# Reading the interface of an azoreductase minibinder

The starting design is a 65-residue helical minibinder that rests its first two helices against an FMN-dependent NADH-azoreductase from Bacillaceae, on a surface made mostly of loops.

Target sequence: MTKQHSIILINGSMNEHSLTKKLLQNIADKLKNQANVSIIDVRELQLPVYDPGMEPPDAVLKLSKELKNADGVIAASPEYHGSFTGSMKNLLDFFGAQEFEQKPIGLATVTGGMKSGTNTLNHLRLVFRNLHGNVIPAQFAISQKETTASLKLDEETDLRLVKFVQSFEDEVTKQHLFNEHRRTEPS

Starting binder: MRIETFDDLYDFGFKEARDIYERRHGDNDSDETFDRLLNRVYSKAKRLWDRLGPNNSAELLRRAL

Modelled complex:
């Protein structure tokens, strides 16, 4: 019985026909031989605005359990007004270190402008670091000029995505091996 | 460009909308988020595709953008 890693991909887009979702589907296809992959679409969760005094919605409780059991997370967001989406931030506000501590986190963005998406990625990195996530150095950005609406990637861009996915897989494996070593080490 | 699938039409529409924006605004940033542009193009392309399939849909989409 071979244990596969559990990977959660989070789509922060509020567009029903999201290019960000298509990017995550491509990433999932690249991961599927190595991992059990789920894509969480923040749009579909229909979350209320986070209120620290509220009871967590059932969707949040379910996702919390899935995140705690995940071996890695990739979060992707389009750029809305120079940053990641408000819906992504709202989702993340329901969680804490319990879900993310020491967990490998990969970041990706799809931008609409001339810019590389640096601000969006840096803002995501800050939030996930605050949640104690192990945000990996590799990241992925693609602009509207580098793709089509259906996400037809040229060979050079696809290779960049492959390298990002491989870097993420390596970090998941490193963390797993470290956790196994710690569990078996005599006290 | 040969339009054989809905995705071909969608990609065509996206390129046309981007080209129109660049002609009107040059290199100035748009106040329309990328997701709004995608959704607007999708909606128009889907309507035409459902009615016409590949036949004449690209030309009508270009005019609708």
């Amino acid at each position: 019985m071979t244990k596969q890693h559990s990977i959660i991909l989070i789509n922060g887009s509020m567009n029903e026909h999201s290019l960000t979702k298509k990017l995550l589907q491509n990433i999932a296809d690249k991961l599927k031989n190595q991992a059990n992959v789920s894509i969480i679409d923040v749009r579909e969760l229909q979350l209320p605005v986070y209120d620290p005094g509220m009871e967590p919605p059932d969707a949040v409780l379910k996702l919390s359990k899935e995140l705690k059991n995940a071996d890695g997370v990739i979060a992707a967001s389009p750029e809305y007004h120079g940053s990641f989406t408000g819906s992504m931030k709202n989702l993340l506000d329901f969680f804490g270190a319990q879900e993310f501590e020491q967990k490998p986190i990969g970041l990706a963005t799809v931008t609409g402008g001339m810019k590389s998406g640096t601000n969006t990625l840096n803002h995501l990195r800050l939030v996930f670091r605050n949640l104690h996530g192990n945000v990996i150095p590799a990241q992925f950005a693609i602009s509207q000029k580098e793709t089509t609406a259906s996400l037809k990637l040229d060979e050079e861009t696809d290779l960049r995505l492959v390298k990002f996915v491989q870097s993420f897989e390596d970090e998941v494996t490193k963390q797993h091996l470290f956790n196994e070593h710690r569990r078996t080490e005599p006290s | 460009m040969r339009i054989e699938t809905f995705d071909d039409l969608y990609d065509f529409g996206f390129k046309e909308a981007r080209d129109i924006y660049e002609r009107r605004h040059g290199d100035n940033d748009s106040d329309e988020t990328f997701d709004r542009l995608l959704n607007r193009v999708y909606s128009k392309a889907k309507r035409l595709w459902d009615r016409l399939g590949p036949n004449n849909s690209a030309e009508l989409l270009r005019r609708a953008l």

On binder helix 1, D11 hydrogen bonds to target T148, A149 and S150, while D8 and E22 form salt bridges with target K152 and K145, respectively. Helix 2 sets F34 and L38 against target L19, and D35 against target N15 and Y80.

All structures and binding changes here are computed predictions, not observations. Each candidate mutates the best design so far, called the parent.

## 1. D31->M

Binder D31, on helix 2, only grazes target H81. True or false: D31->M makes the design a weaker predicted binder.

Result: False, predicted binding becomes far stronger, and this is the new parent. The pose shifts, and M31 nestles among target L19, P78, Y80, V110, T111 and Q144. This partly nonpolar pocket probably suits a flexible, neutral side chain better than a charge.

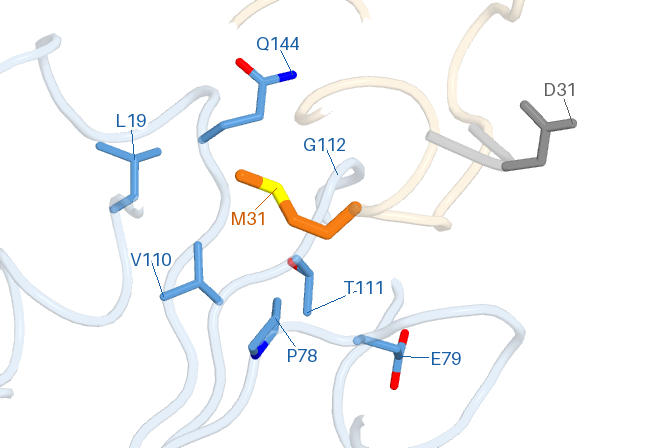
D31->M by target P78, V110 and Q144, with the old binder overlaid on the new pose (old side chain gray, new orange, target blue). Dashes in these pictures mark polar contacts in a single prediction; the text follows the consensus of the predictions, so the two can differ.

## 2. F14->Y

Binder F14, on helix 1, lies against target L19, T148 and A149. True or false: F14->Y would cost some predicted binding.

Result: True, modelled binding is lost, and the parent stays. Y14 hydrogen bonds to the backbone of target Q144, but binder R18 loses its bonds to target Q144 and T147. The added hydroxyl may displace a better partner.

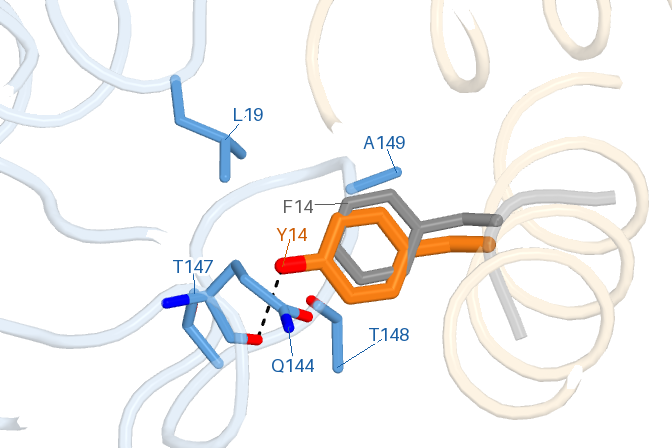
F14->Y beside target L19, Q144, T147, T148 and A149.

## 3. R18->L/D27->N

Binder R18, on helix 1, hydrogen bonds to target Q144 and T147, while loop residue D27 pairs with target K145. Does R18->L/D27->N reduce predicted affinity?

Result: Yes, predicted affinity falls. L18 touches target Q144 and K145 but cannot replace arginine's hydrogen bonds, and neutral N27 gives up the salt bridge. Either loss could be responsible.

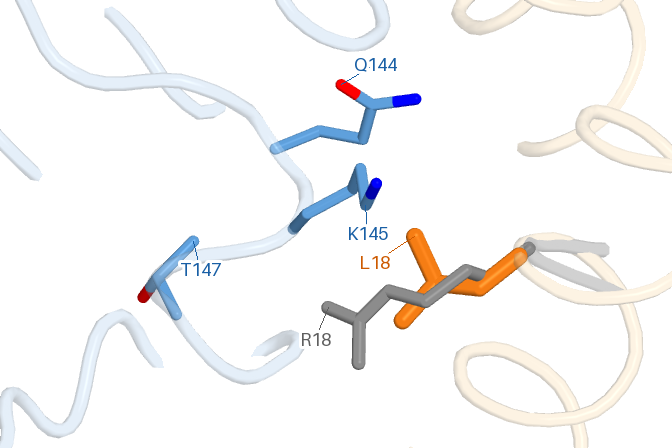
R18->L beside target Q144, K145 and T147.

## 4. A17->Q/D29->P

Binder A17, on helix 1, has no lasting target contact. Loop residue D29 shares a backbone hydrogen bond with target G112 and sits near the similarly charged target E79. True or false: A17->Q/D29->P weakens predicted binding.

Result: False; computed binding barely shifts, so the parent stays. Q17 remains out of contact, and P29 brushes target G112 and Q144. Relief from repulsion may offset the lost bond.

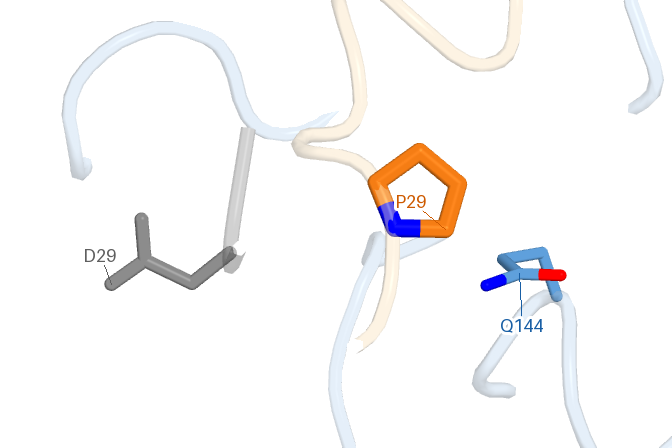
D29->P near target Q144, with the old binder overlaid on the new pose.

## 5. E32->K

Binder E32, on helix 2, leans on target Y80 and H81. True or false: E32->K would sacrifice some predicted binding.

Result: False; modelled binding stays about level, and the mutation is not kept. K32 holds both contacts and adds a hydrogen bond to target H81. The sign of the charge seems to matter little here.

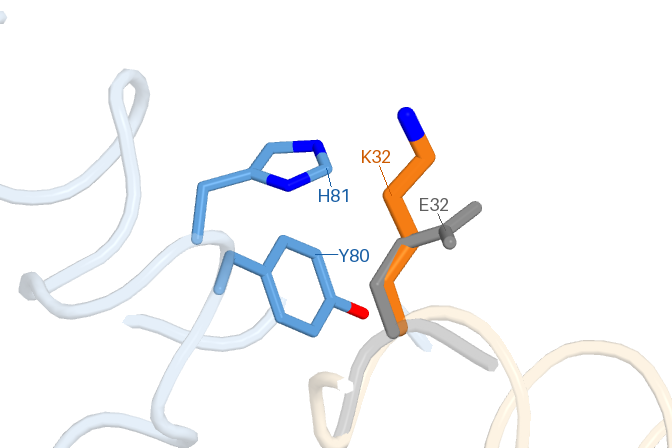
E32->K beside target Y80 and H81.

## 6. D29->P/R47->E/L61->W

Binder D29 bonds to the backbone of target G112, whereas R47 on helix 2 and L61 on helix 3 lack stable target contacts. Does D29->P/R47->E/L61->W reduce predicted affinity?

Result: No, predicted affinity is about the same, and the parent stands. P29 again skims target G112 and Q144. E47 and W61 stay off the interface, which probably explains why such drastic swaps pass quietly.

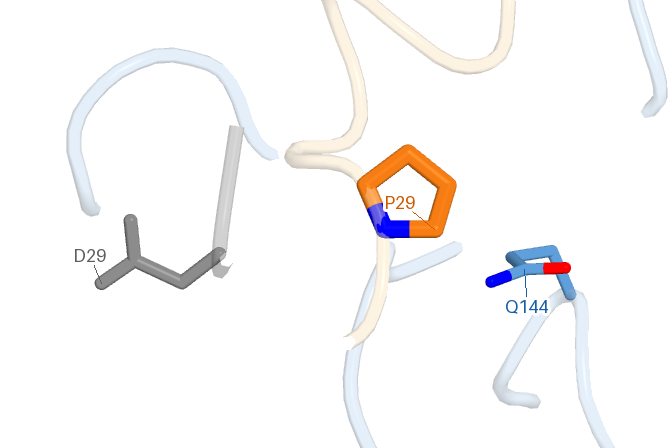
D29->P and target Q144, with the old binder superimposed on the new pose.

## 7. G13->A/E22->R/M31->Y

On binder helix 1, G13 has no regular target partner and E22 touches target K145. Binder M31 fills the pocket by target P78 and V110. True or false: G13->A/E22->R/M31->Y yields a weaker predicted binder.

Result: True, it is predicted to be far weaker. Y31 stays in the pocket but loses target L19 and a backbone bond to target E79, and R22 disengages. The ring may be too bulky, or arginine may be repelled by target K145; the mutations' effects cannot be separated.

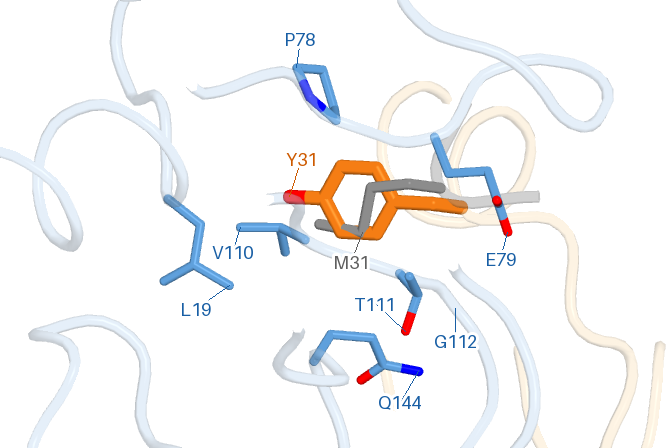
M31->Y among target L19, P78, E79, V110 and Q144.

## 8. M31->N/E32->Q

Binder M31 occupies the same pocket, and E32 rests against target Y80 and H81. True or false: M31->N/E32->Q would cost some predicted binding.

Result: False; the design gains predicted binding and becomes the parent. N31 hydrogen bonds to target Q144 and the backbones of target E79 and V110, while Q32 bonds to target H81. The pocket's polar groups apparently accommodate a neutral amide, though neither mutation can claim the gain alone.

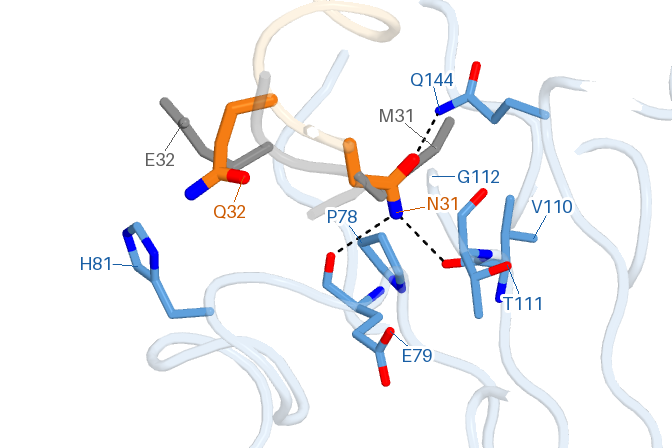
M31->N/E32->Q with target E79, H81, V110 and Q144.

## 9. Y10->W/R18->D/Y42->T

On binder helix 1, Y10 touches target A149 and R18 bonds to the backbones of target Q144 and T147. On helix 2, Y42 meets target H17. Does Y10->W/R18->D/Y42->T reduce predicted affinity?

Result: Yes, predicted affinity drops sharply. No reliable pose emerges, so contacts cannot explain why. One plausible factor is that aspartate cannot donate hydrogen bonds as arginine does.

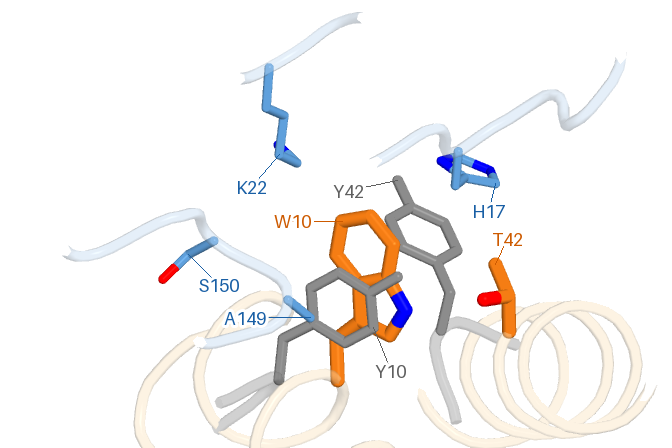
Y10->W/Y42->T with target H17, K22, A149 and S150.

## 10. D27->P

In the binder's loop, D27 forms a salt bridge with target K145. True or false: D27->P weakens predicted binding.

Result: False; computed binding hardly moves, and the parent is unchanged. P27 makes no lasting contact, so the salt bridge appears dispensable. That casts suspicion on R18->L in candidate 3, although the parent differed.

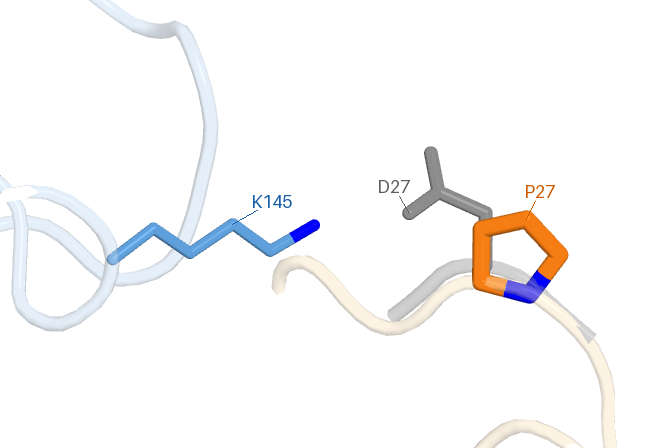
D27->P near target K145.

## 11. F34->V/L38->H

On binder helix 2, F34 contacts target G112, Q144 and K145, and L38 contacts target L19 and A149. True or false: F34->V/L38->H would give up some predicted binding.

Result: True, modelled binding declines. V34 reaches only target Q144. H38 hydrogen bonds to that same residue but leaves target L19, and the new bond may not repay the lost nonpolar packing.

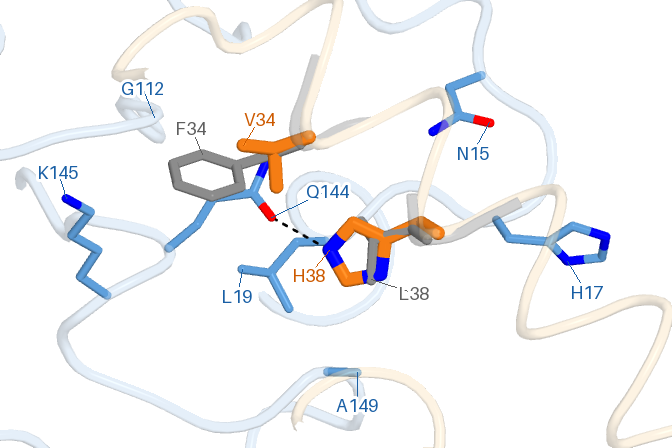
F34->V/L38->H among target L19, G112, Q144, K145 and A149.

## 12. D29->P/N31->M/F34->I

Binder D29 now lightly touches target G112, G113 and K145. N31 hydrogen bonds within its pocket, and F34 lies against target G112, Q144 and K145. Does D29->P/N31->M/F34->I reduce predicted affinity?

Result: No, it raises predicted affinity, making this the new parent. M31 fits against target P78, Y80, V110, T111 and G112, I34 keeps only target Q144, and P29 stays peripheral. The contacts don't single out a cause, though methionine may fit better beside a smaller residue at 34.

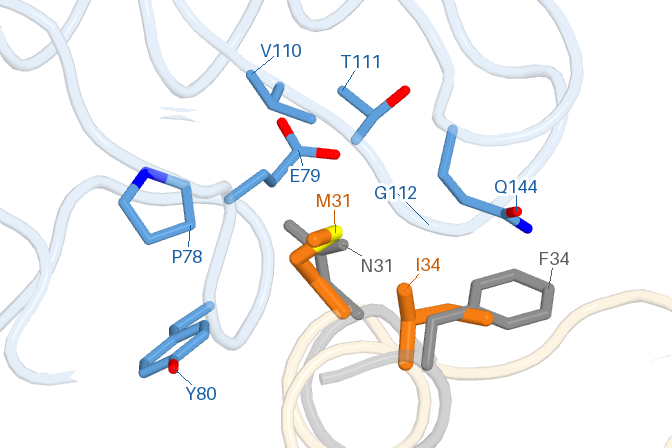
N31->M/F34->I among target P78, Y80, V110, G112 and Q144.

## 13. S30->H/D35->N/Y42->S

Binder loop residue S30 grazes target G112. On helix 2, D35 hydrogen bonds to target N15 and Y80, and Y42 rests on target H17. True or false: S30->H/D35->N/Y42->S makes a weaker predicted binder.

Result: True, predicted binding is much weaker. Yet N35 and S42 keep those partners, and H30 brushes target H81, so the contacts explain little. Losing the aspartate's charge or the tyrosine's broad ring may matter.

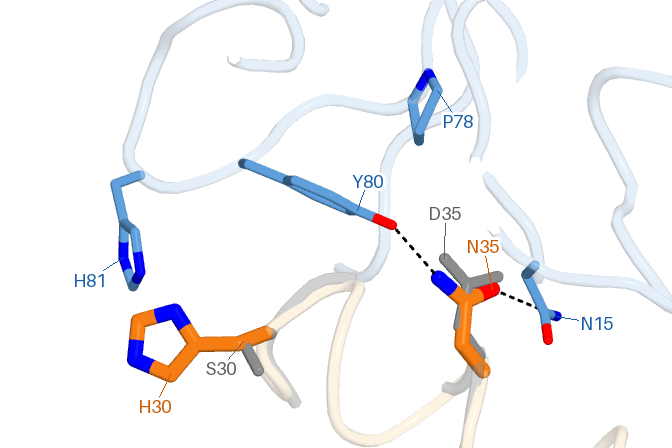
S30->H/D35->N with target N15, P78, Y80 and H81.

## 14. L38->F/N39->L

Binder L38 sits against target L19 and A149, and its neighbor N39 hydrogen bonds to target N15 and H17. True or false: L38->F/N39->L would cost some predicted binding.

Result: True, computed binding is lost. F38 keeps both contacts, but L39 merely touches target N15, and binder R18 loses its bond to the backbone of target Q144. The missing hydrogen bonds are a likely cause, though the larger ring may contribute.

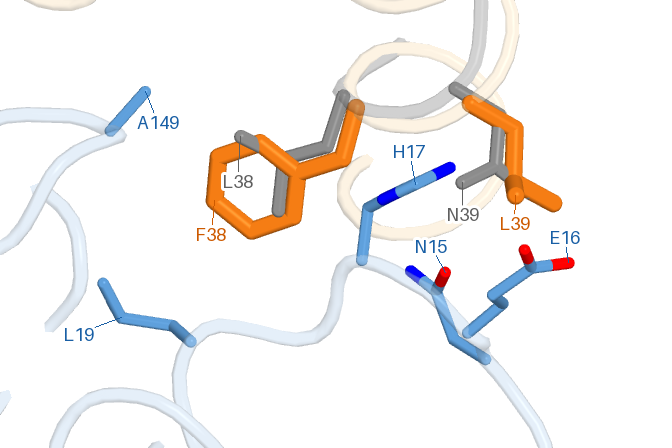
L38->F/N39->L beside target N15, H17, L19 and A149.

## 15. L38->P

Binder L38 reaches target L19 and A149 from within helix 2. Does L38->P reduce predicted affinity?

Result: Yes, predicted affinity falls steeply. P38 loses both partners and touches target H17 instead. Proline also lacks the backbone hydrogen that a helix relies on, so it may distort helix 2.

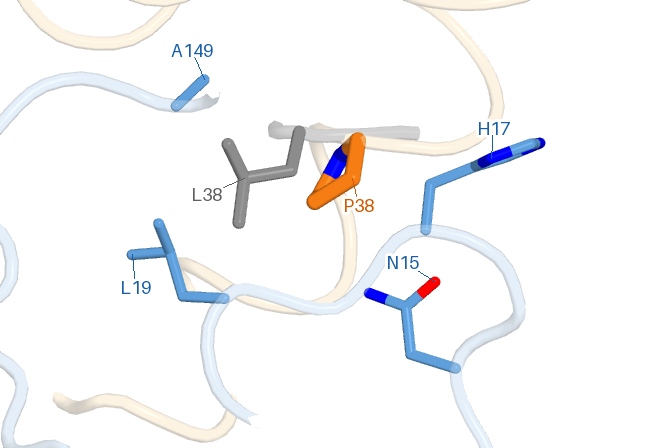
L38->P with target N15, H17, L19 and A149.

## 16. L38->Q

The parent's L38 spans the nonpolar patch formed by target L19 and A149. True or false: L38->Q weakens predicted binding.

Result: True, modelled binding weakens. Q38 keeps target L19 but loses target A149. Glutamine is comfortable in helices, so its polar tip is the likelier problem.

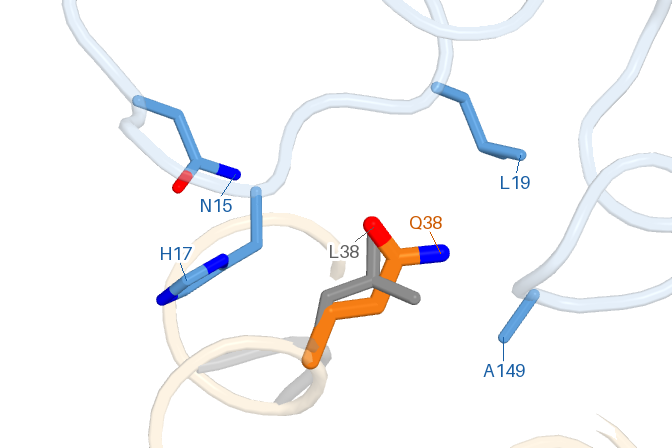
L38->Q with target N15, H17, L19 and A149.

## What this target wants

Candidate 12 is the best design overall. It differs from the start by D29->P/D31->M/E32->Q/F34->I and is predicted to bind far better, in a confidently modelled pose.

Final binder: MRIETFDDLYDFGFKEARDIYERRHGDNPSMQTIDRLLNRVYSKAKRLWDRLGPNNSAELLRRAL

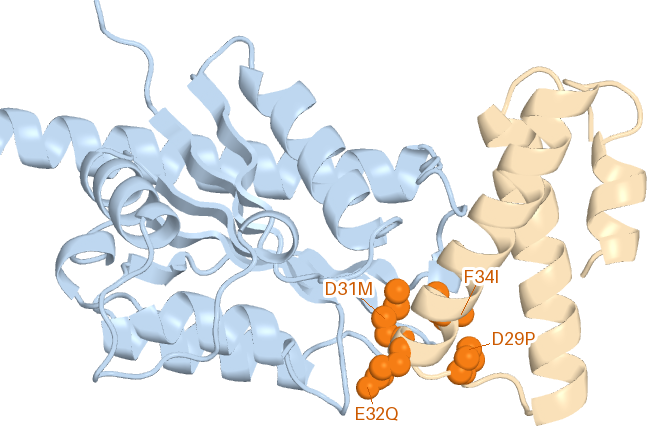
The final complex, with the target pale blue, the binder pale orange and side chains that differ from the start as orange spheres.

The predictions favor a neutral side chain at binder position 31, in the pocket by target P78, Y80 and V110. Methionine has the clearest support, and asparagine also serves alongside Q32. At binder position 38 they favor leucine against target L19 and A149, and at 14, phenylalanine over tyrosine.

Evidence from combined mutations is less direct, but supports keeping binder R18 for hydrogen bonds to target Q144, D35 and N39 for bonds around target N15, acidic E22 by target K145, and aromatic Y42 on target H17. Isoleucine suffices at binder position 34, and positions 27, 29 and 32 tolerate the changes tried. The predictions argue against aspartate at 31, proline or polar residues at 38 and, more tentatively, a bulky ring at 31.